# Shaping a minibinder's interface with a YorD domain protein

The binder covered an exposed strand of the target, the loops around it and one end of a helix. The target was a bacteriophage SP-beta YorD domain-containing protein from Enterococcus, and the binder was an 84-residue minibinder.

Target sequence: MEIWVSVDKNGFLDGYSLNEQPDQIKVEVEKIPADFTNWKLEGSKLVHDPENAPIVEGGLTETELLREENEKLKKELEVTKEDLANTQLGLAEVYEIVLGGEI

Starting binder sequence: SYLVEEVIKKALEAVKEYLKTGKAKILEARDKGGIKIEVYYIDNILVLKFYKGDKYVQEIQKKAKTIKEIKKNVRKYVEFFLNQ

At the start, the binder's fourth strand paired, backbone to backbone, with target Asp14, Tyr16 and Leu18. Its first helix touched target Glu62 and Leu65, while its second reached both the target helix and the target loop from Gln21 to Asp23.

All structures and binding effects here were predicted by computation, not measured in experiments. Every substitution was made in the binder, and each variant was built on and compared with the best design so far.

## 1. Ile60 to Trp

Owing to Ile60 to Trp, the complex was predicted to weaken. Isoleucine, on the fourth strand, had rested against target Gln21. The variant yielded no reliable structure, so crowding by the bulky ring was only a possible explanation. Isoleucine stayed.

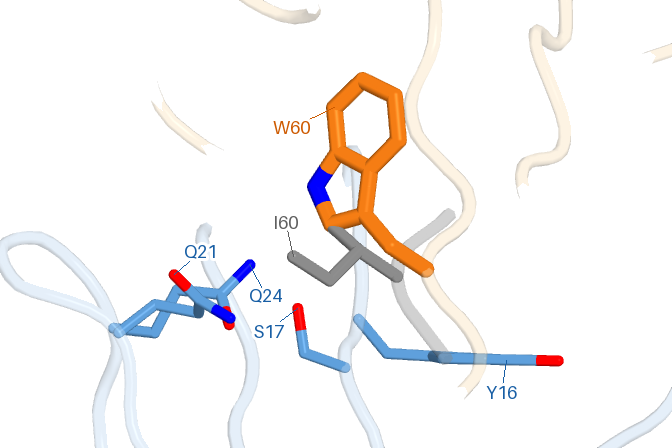
Ile60 to Trp, with the old side chain in gray, the new one in orange, and target Tyr16, Ser17, Gln21 and Gln24 in blue. Dashes in these pictures mark polar contacts in a single prediction; the description keeps to bonds found in a majority of the models.

## 2. Gln58 to Asn, Lys63 to Ile and Ile67 to Val

These three substitutions rendered the binder far more potent in the prediction, and all were carried forward. On the fourth strand, Asn58 preserved glutamine's hydrogen bonds to the backbone of target Leu18 and Asn19. Ile63 kept the pairing with target Asp14 and added packing against target Phe36, Thr37 and Val56, a largely nonpolar patch suited to a branched hydrocarbon.

On the second helix, position 67 traded target Glu64 and Leu65 for Leu60 and Glu68. Binder Ile70 also reached target Leu60. Better nonpolar packing plausibly helped, but no substitution could be credited alone.

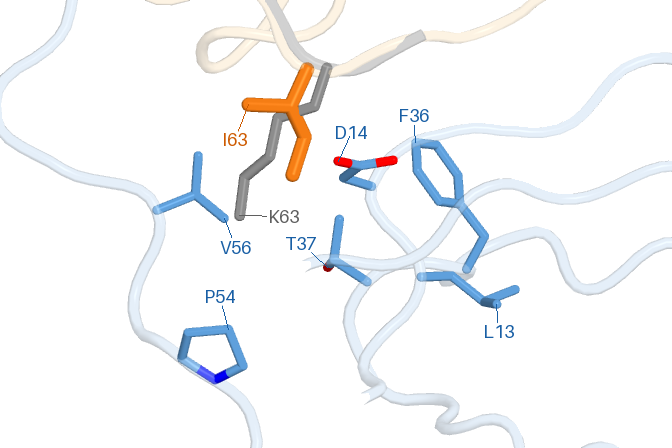
Lys63 to Ile beside target Asp14, Phe36, Thr37 and Val56.

## 3. Ile60 to Glu and Phe80 to Val

With this pair, modelled binding was essentially unaffected, and neither was kept. Glu60 added hydrogen bonds to target Ser17 and Gln21, while Val80, on the second helix, still touched target Gln21 and Pro22. Losses elsewhere, including binder Lys62's salt bridge to target Asp23, may have offset the new bonds.

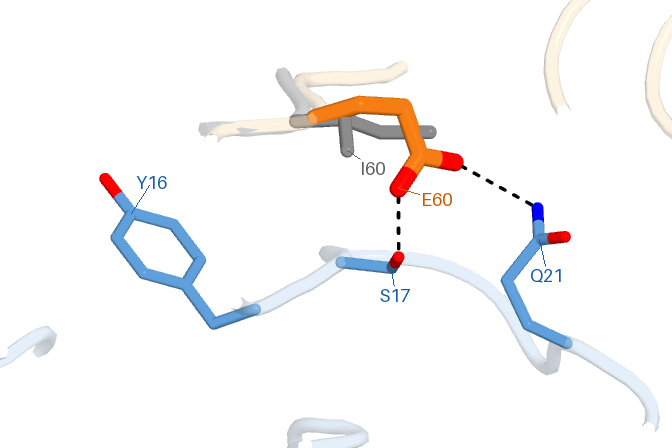
Ile60 to Glu near target Tyr16, Ser17 and Gln21, with the old binder laid onto the new pose.

## 4. Asn44 to Asp, Ile45 to Val and Lys62 to Arg

This combination was a large predicted regression and was discarded. Loop residue 44 shifted from target Val56 to Glu57, Gly58 and Gly59, bringing two acidic residues together. Val45, on the third strand, still met target Phe36. Arg62, on the fourth, kept the salt bridge to target Asp14 but lost the one to Asp23.

Binder Ile63 and Lys65 also left target Val56. Charge repulsion, the missing bridge and lost packing could each have contributed.

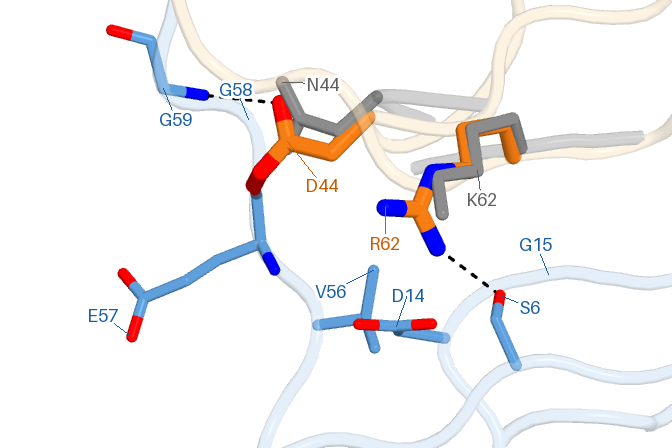
Lys62 to Arg and Asn44 to Asp with target Ser6, Asp14 and Val56 through Gly59.

## 5. Glu59 to Asn and Lys65 to Ala

The computed outcome of this pair was flat, so neither was retained. On the fourth strand, Asn59 held target Leu18 but lost the hydrogen bond to target Tyr16. In the following loop, Ala65 gave up nearly all of lysine's contact with target Val56, Glu57, Gly59 and Leu60. Those interactions appeared dispensable.

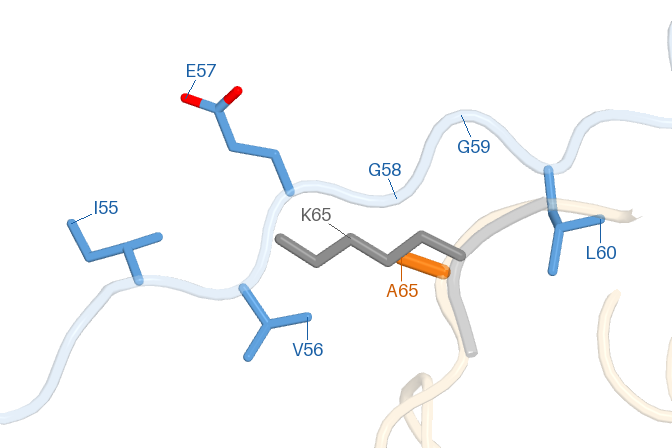
Lys65 to Ala beside target Ile55 through Leu60.

## 6. Glu59 to Trp and Lys65 to Ile

These substitutions were predicted to be detrimental and were dropped. Both preserved backbone pairing, but binder residues 59 and 61 lost side-chain hydrogen bonds to target Tyr16, and residue 65 lost target Val56 and Glu57. Since variant 5 had tolerated several of these losses, the bulky nonpolar replacements or the disturbance at binder Gln61 may have mattered more.

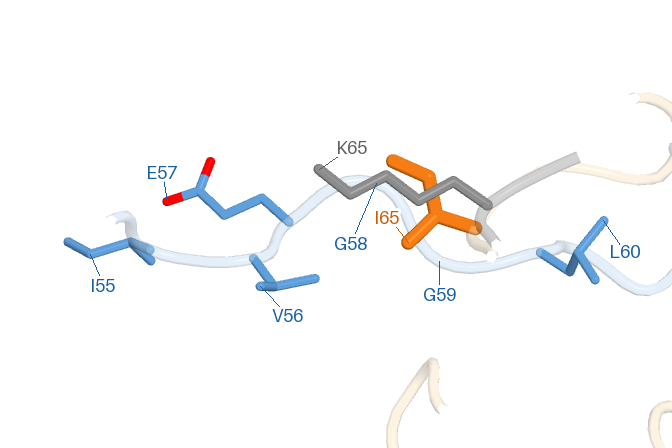
Lys65 to Ile beside target Ile55 through Leu60.

## 7. Leu19 to Tyr and Lys76 to Glu

After these substitutions, the modelled complex stayed about as strong as before, and neither was adopted. On the first helix, residue 19 exchanged target Thr61 and Leu65 for Gly59 and Glu62, hydrogen bonding to the glycine's backbone. On the second, Glu76 replaced a salt bridge to target Asp23 with a nearby like charge. The effects may have cancelled, or both may have been small.

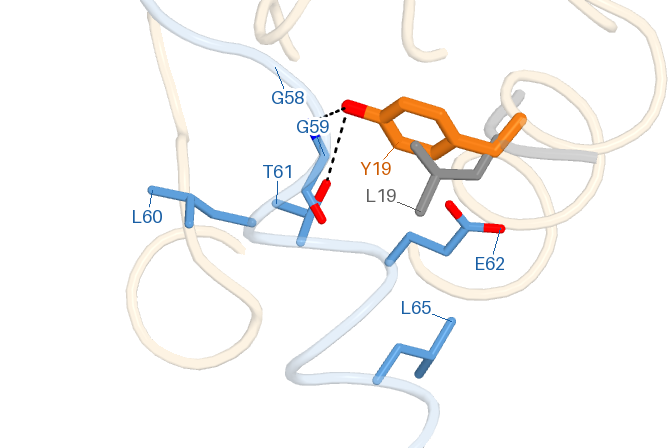
Leu19 to Tyr near target Gly59, Thr61, Glu62 and Leu65.

## 8. Lys65 to Met

Lys65 to Met left the binder about equally potent in the prediction, so lysine remained. Methionine preserved packing against target Val56 and Gly59 and pairing with target Leu60, losing only a hydrogen bond to the target Glu57 backbone. A positive charge seemed unnecessary here.

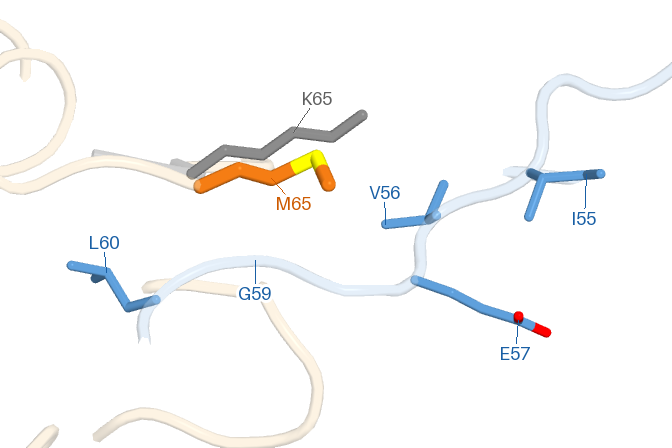
Lys65 to Met with target Val56, Glu57, Gly59 and Leu60.

## 9. Phe80 to Tyr

With Phe80 to Tyr, predicted binding was essentially unaffected, and phenylalanine stayed. Either ring lay against target Gln21 and Pro22, and the added hydroxyl found no hydrogen-bond partner on the target.

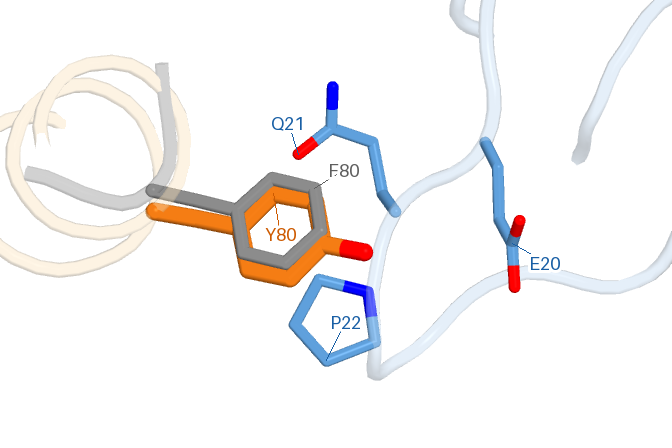
Phe80 to Tyr beside target Glu20, Gln21 and Pro22.

## 10. Val15 to Ile and Phe80 to Tyr

This pair brought no appreciable predicted change and was set aside. On the first helix, Ile15 touched target Leu60 and Leu65 just as valine had, and Tyr80 again reproduced phenylalanine's contacts. The larger side chains reached nothing new.

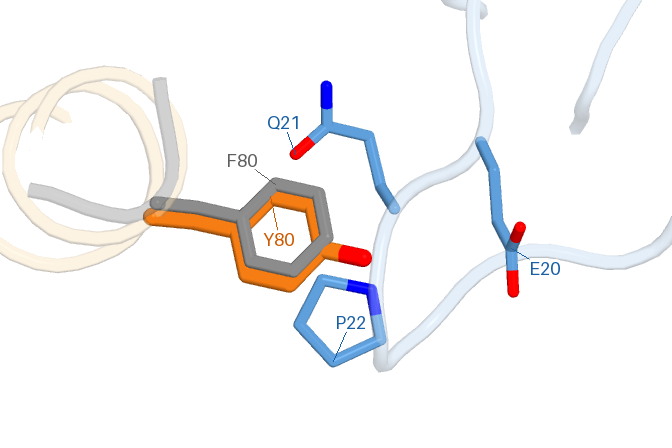
Phe80 to Tyr in the double variant, with target Glu20, Gln21 and Pro22.

## 11. Ile60 to Thr and Lys65 to Thr

The computed outcome of the two threonines was positive for binding, and both were carried forward. Thr60 replaced packing against target Gln21 with hydrogen bonds to target Ser17 and Gln21. Thr65 retained only the backbone pairing with target Leu60.

A small hydroxyl-bearing residue plausibly suited the polar surroundings of position 60. However, glutamate had bonded to the same partners in variant 3 without a net gain, and neither threonine was tested alone.

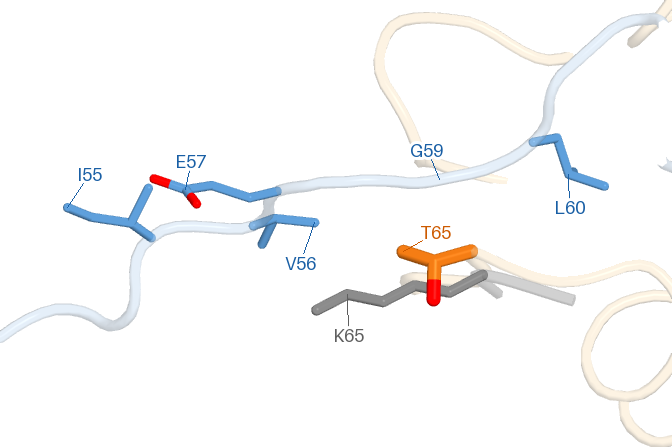
Lys65 to Thr with target Val56, Glu57, Gly59 and Leu60.

## 12. Asn58 to Trp and Ala64 to Met

These substitutions were expected to harm binding and were rejected. Asn58 had hydrogen bonded to the backbone of target Leu18, Asn19 and Glu20, whereas tryptophan merely leaned on Asn19. Binder Val57 also lost its bond to target Asn19. Loop residue 64 only grazed target Leu60 in either form, making the lost bonds the likelier cause.

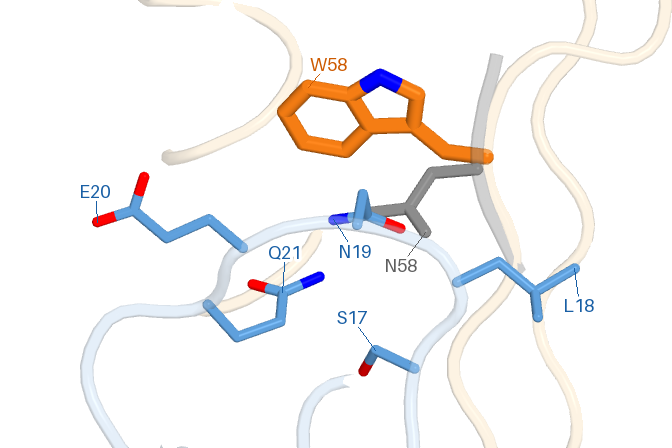
Asn58 to Trp beside target Ser17 through Gln21.

## 13. Ile70 to Leu

After Ile70 to Leu, the complex kept roughly its predicted strength, and isoleucine was retained. Leucine, on the second helix, largely withdrew from target Leu60, while binder Lys62 regained its salt bridge to target Asp23, perhaps compensating.

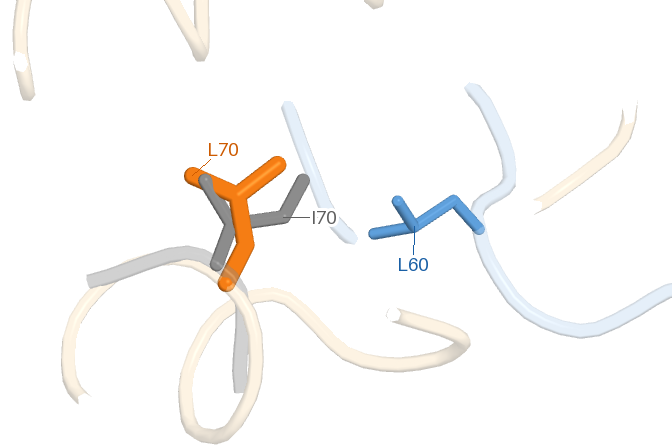
Ile70 to Leu beside target Leu60.

## 14. Leu19 to Ser and Ile70 to Leu

This pair left modelled potency about the same and was not kept. Ser19 maintained contact with target Thr61 and added a hydrogen bond to the target Glu62 backbone, and Leu70 this time reached target Leu60. Losses nearby, including binder Thr65's pairing with target Leu60, may have balanced the new bond.

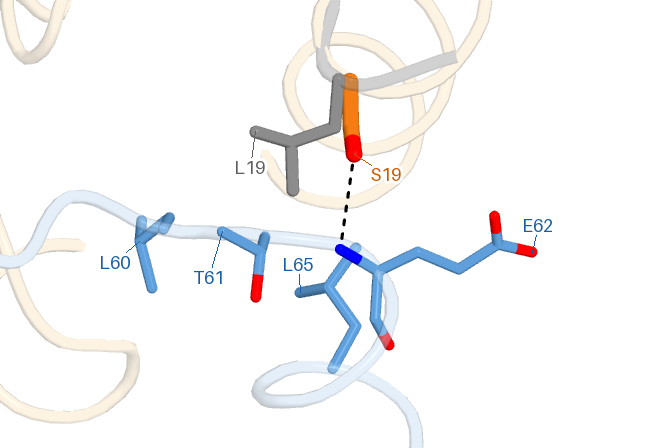
Leu19 to Ser near target Leu60, Thr61, Glu62 and Leu65.

## 15. Gln61 to His

With Gln61 to His, predicted binding improved, and histidine was carried forward. Like glutamine, this fourth-strand residue made backbone and side-chain hydrogen bonds to target Tyr16 and nestled against target Tyr16 and Phe36. Its flat ring may have fitted these aromatic neighbours better, though the unchanged partners could not establish that. Elsewhere, target Asp23 regained a salt bridge with binder Lys62 and packing with binder Tyr77.

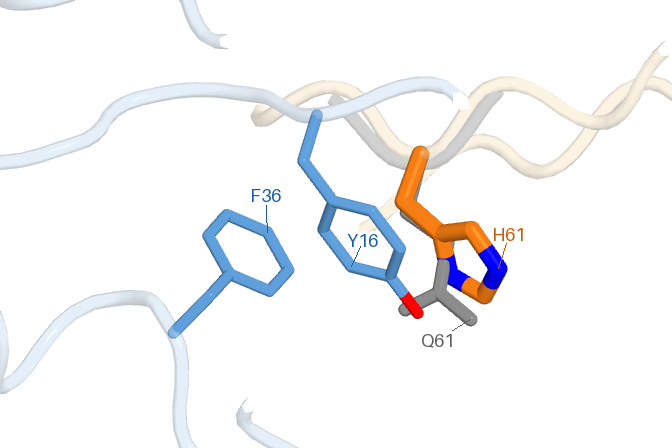
Gln61 to His with target Tyr16 and Phe36.

## 16. Glu59 to Ser, His61 to Asp and Tyr77 to Arg

This trio was a predicted regression and was discarded. Ser59 and Asp61 kept their predecessors' partners, although aspartate placed a charge against target Tyr16 and Phe36. On the second helix, Arg77 bonded to target Gln21 and formed a salt bridge with target Asp23, but lost tyrosine's packing against target Pro22 and Asp23. Binder Thr60 also lost both its hydrogen bonds to the target. These possible costs could not be separated.

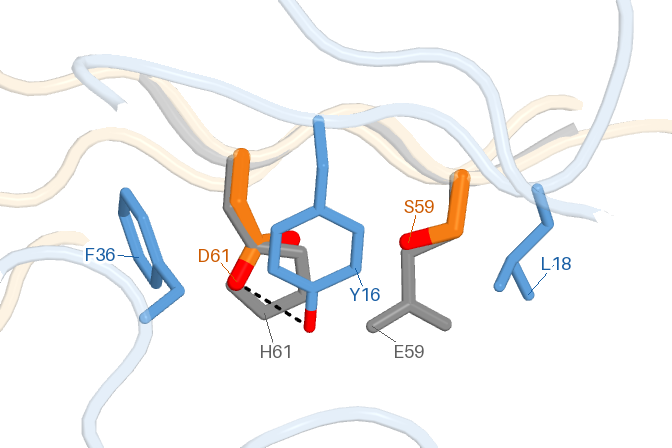
His61 to Asp and Glu59 to Ser with target Tyr16, Leu18 and Phe36.

## 17. Asn58 to Lys

The computed outcome of Asn58 to Lys was negative for binding, so asparagine stayed. Lysine still touched target Asn19 and bonded to the target Glu20 backbone, but lost the hydrogen bonds to target Leu18 and Asn19. Glutamine and asparagine had both made these bonds and tryptophan had not, suggesting that this loop favored an amide.

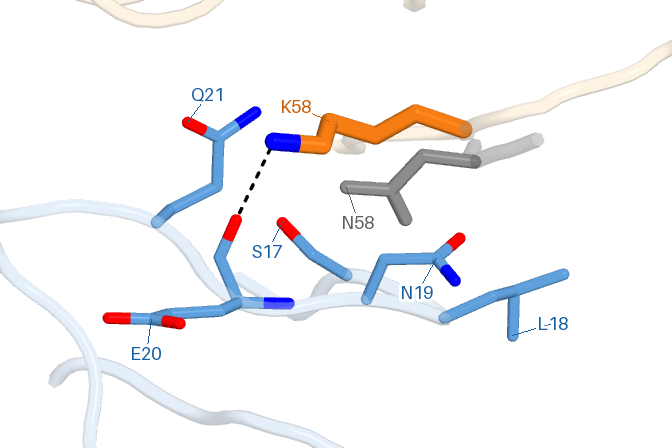
Asn58 to Lys beside target Ser17 through Gln21.

## The final design

Variant 15 was the best overall, with far better predicted binding than the start and a confidently modelled interface. It carried Gln58 to Asn, Ile60 to Thr, Gln61 to His, Lys63 to Ile, Lys65 to Thr and Ile67 to Val.

Final binder sequence: SYLVEEVIKKALEAVKEYLKTGKAKILEARDKGGIKIEVYYIDNILVLKFYKGDKYVNETHKIATTVKEIKKNVRKYVEFFLNQ

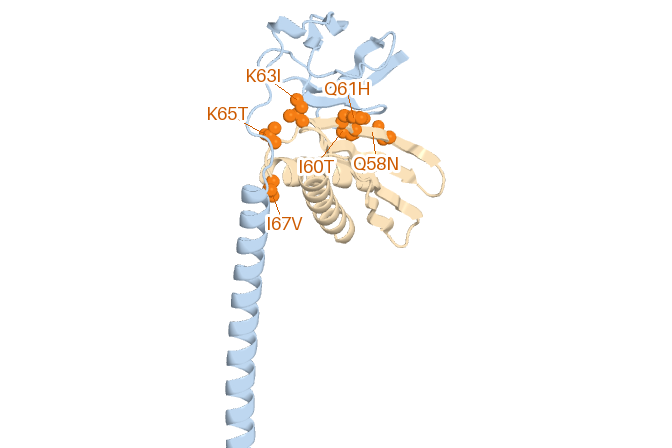
The whole final complex, with the target in pale blue, the binder in pale orange and side chains that differ from the start as orange spheres.

## What this target wanted from a binder

The predictions favored an interface carried by the binder's fourth strand. They preferred an amide at 58 for the target's loop backbone and histidine at 61 against target Tyr16 and Phe36. With support only from combined substitutions, they also favored a small polar residue at 60, lysine at 62 between target Asp14 and Asp23, and a branched nonpolar residue at 63. Nonpolar binder residues 15, 19, 67 and 70 surrounded target Leu60, while binder positions 19, 65 and 80 each tolerated several side chains.

The predictions argued against tryptophan at binder position 60 and against giving up the hydrogen bonds at 58. More tentatively, they discouraged tryptophan at 59, acidic residues at 44 or 61, and changes that pulled several binder residues away from target Val56 at once.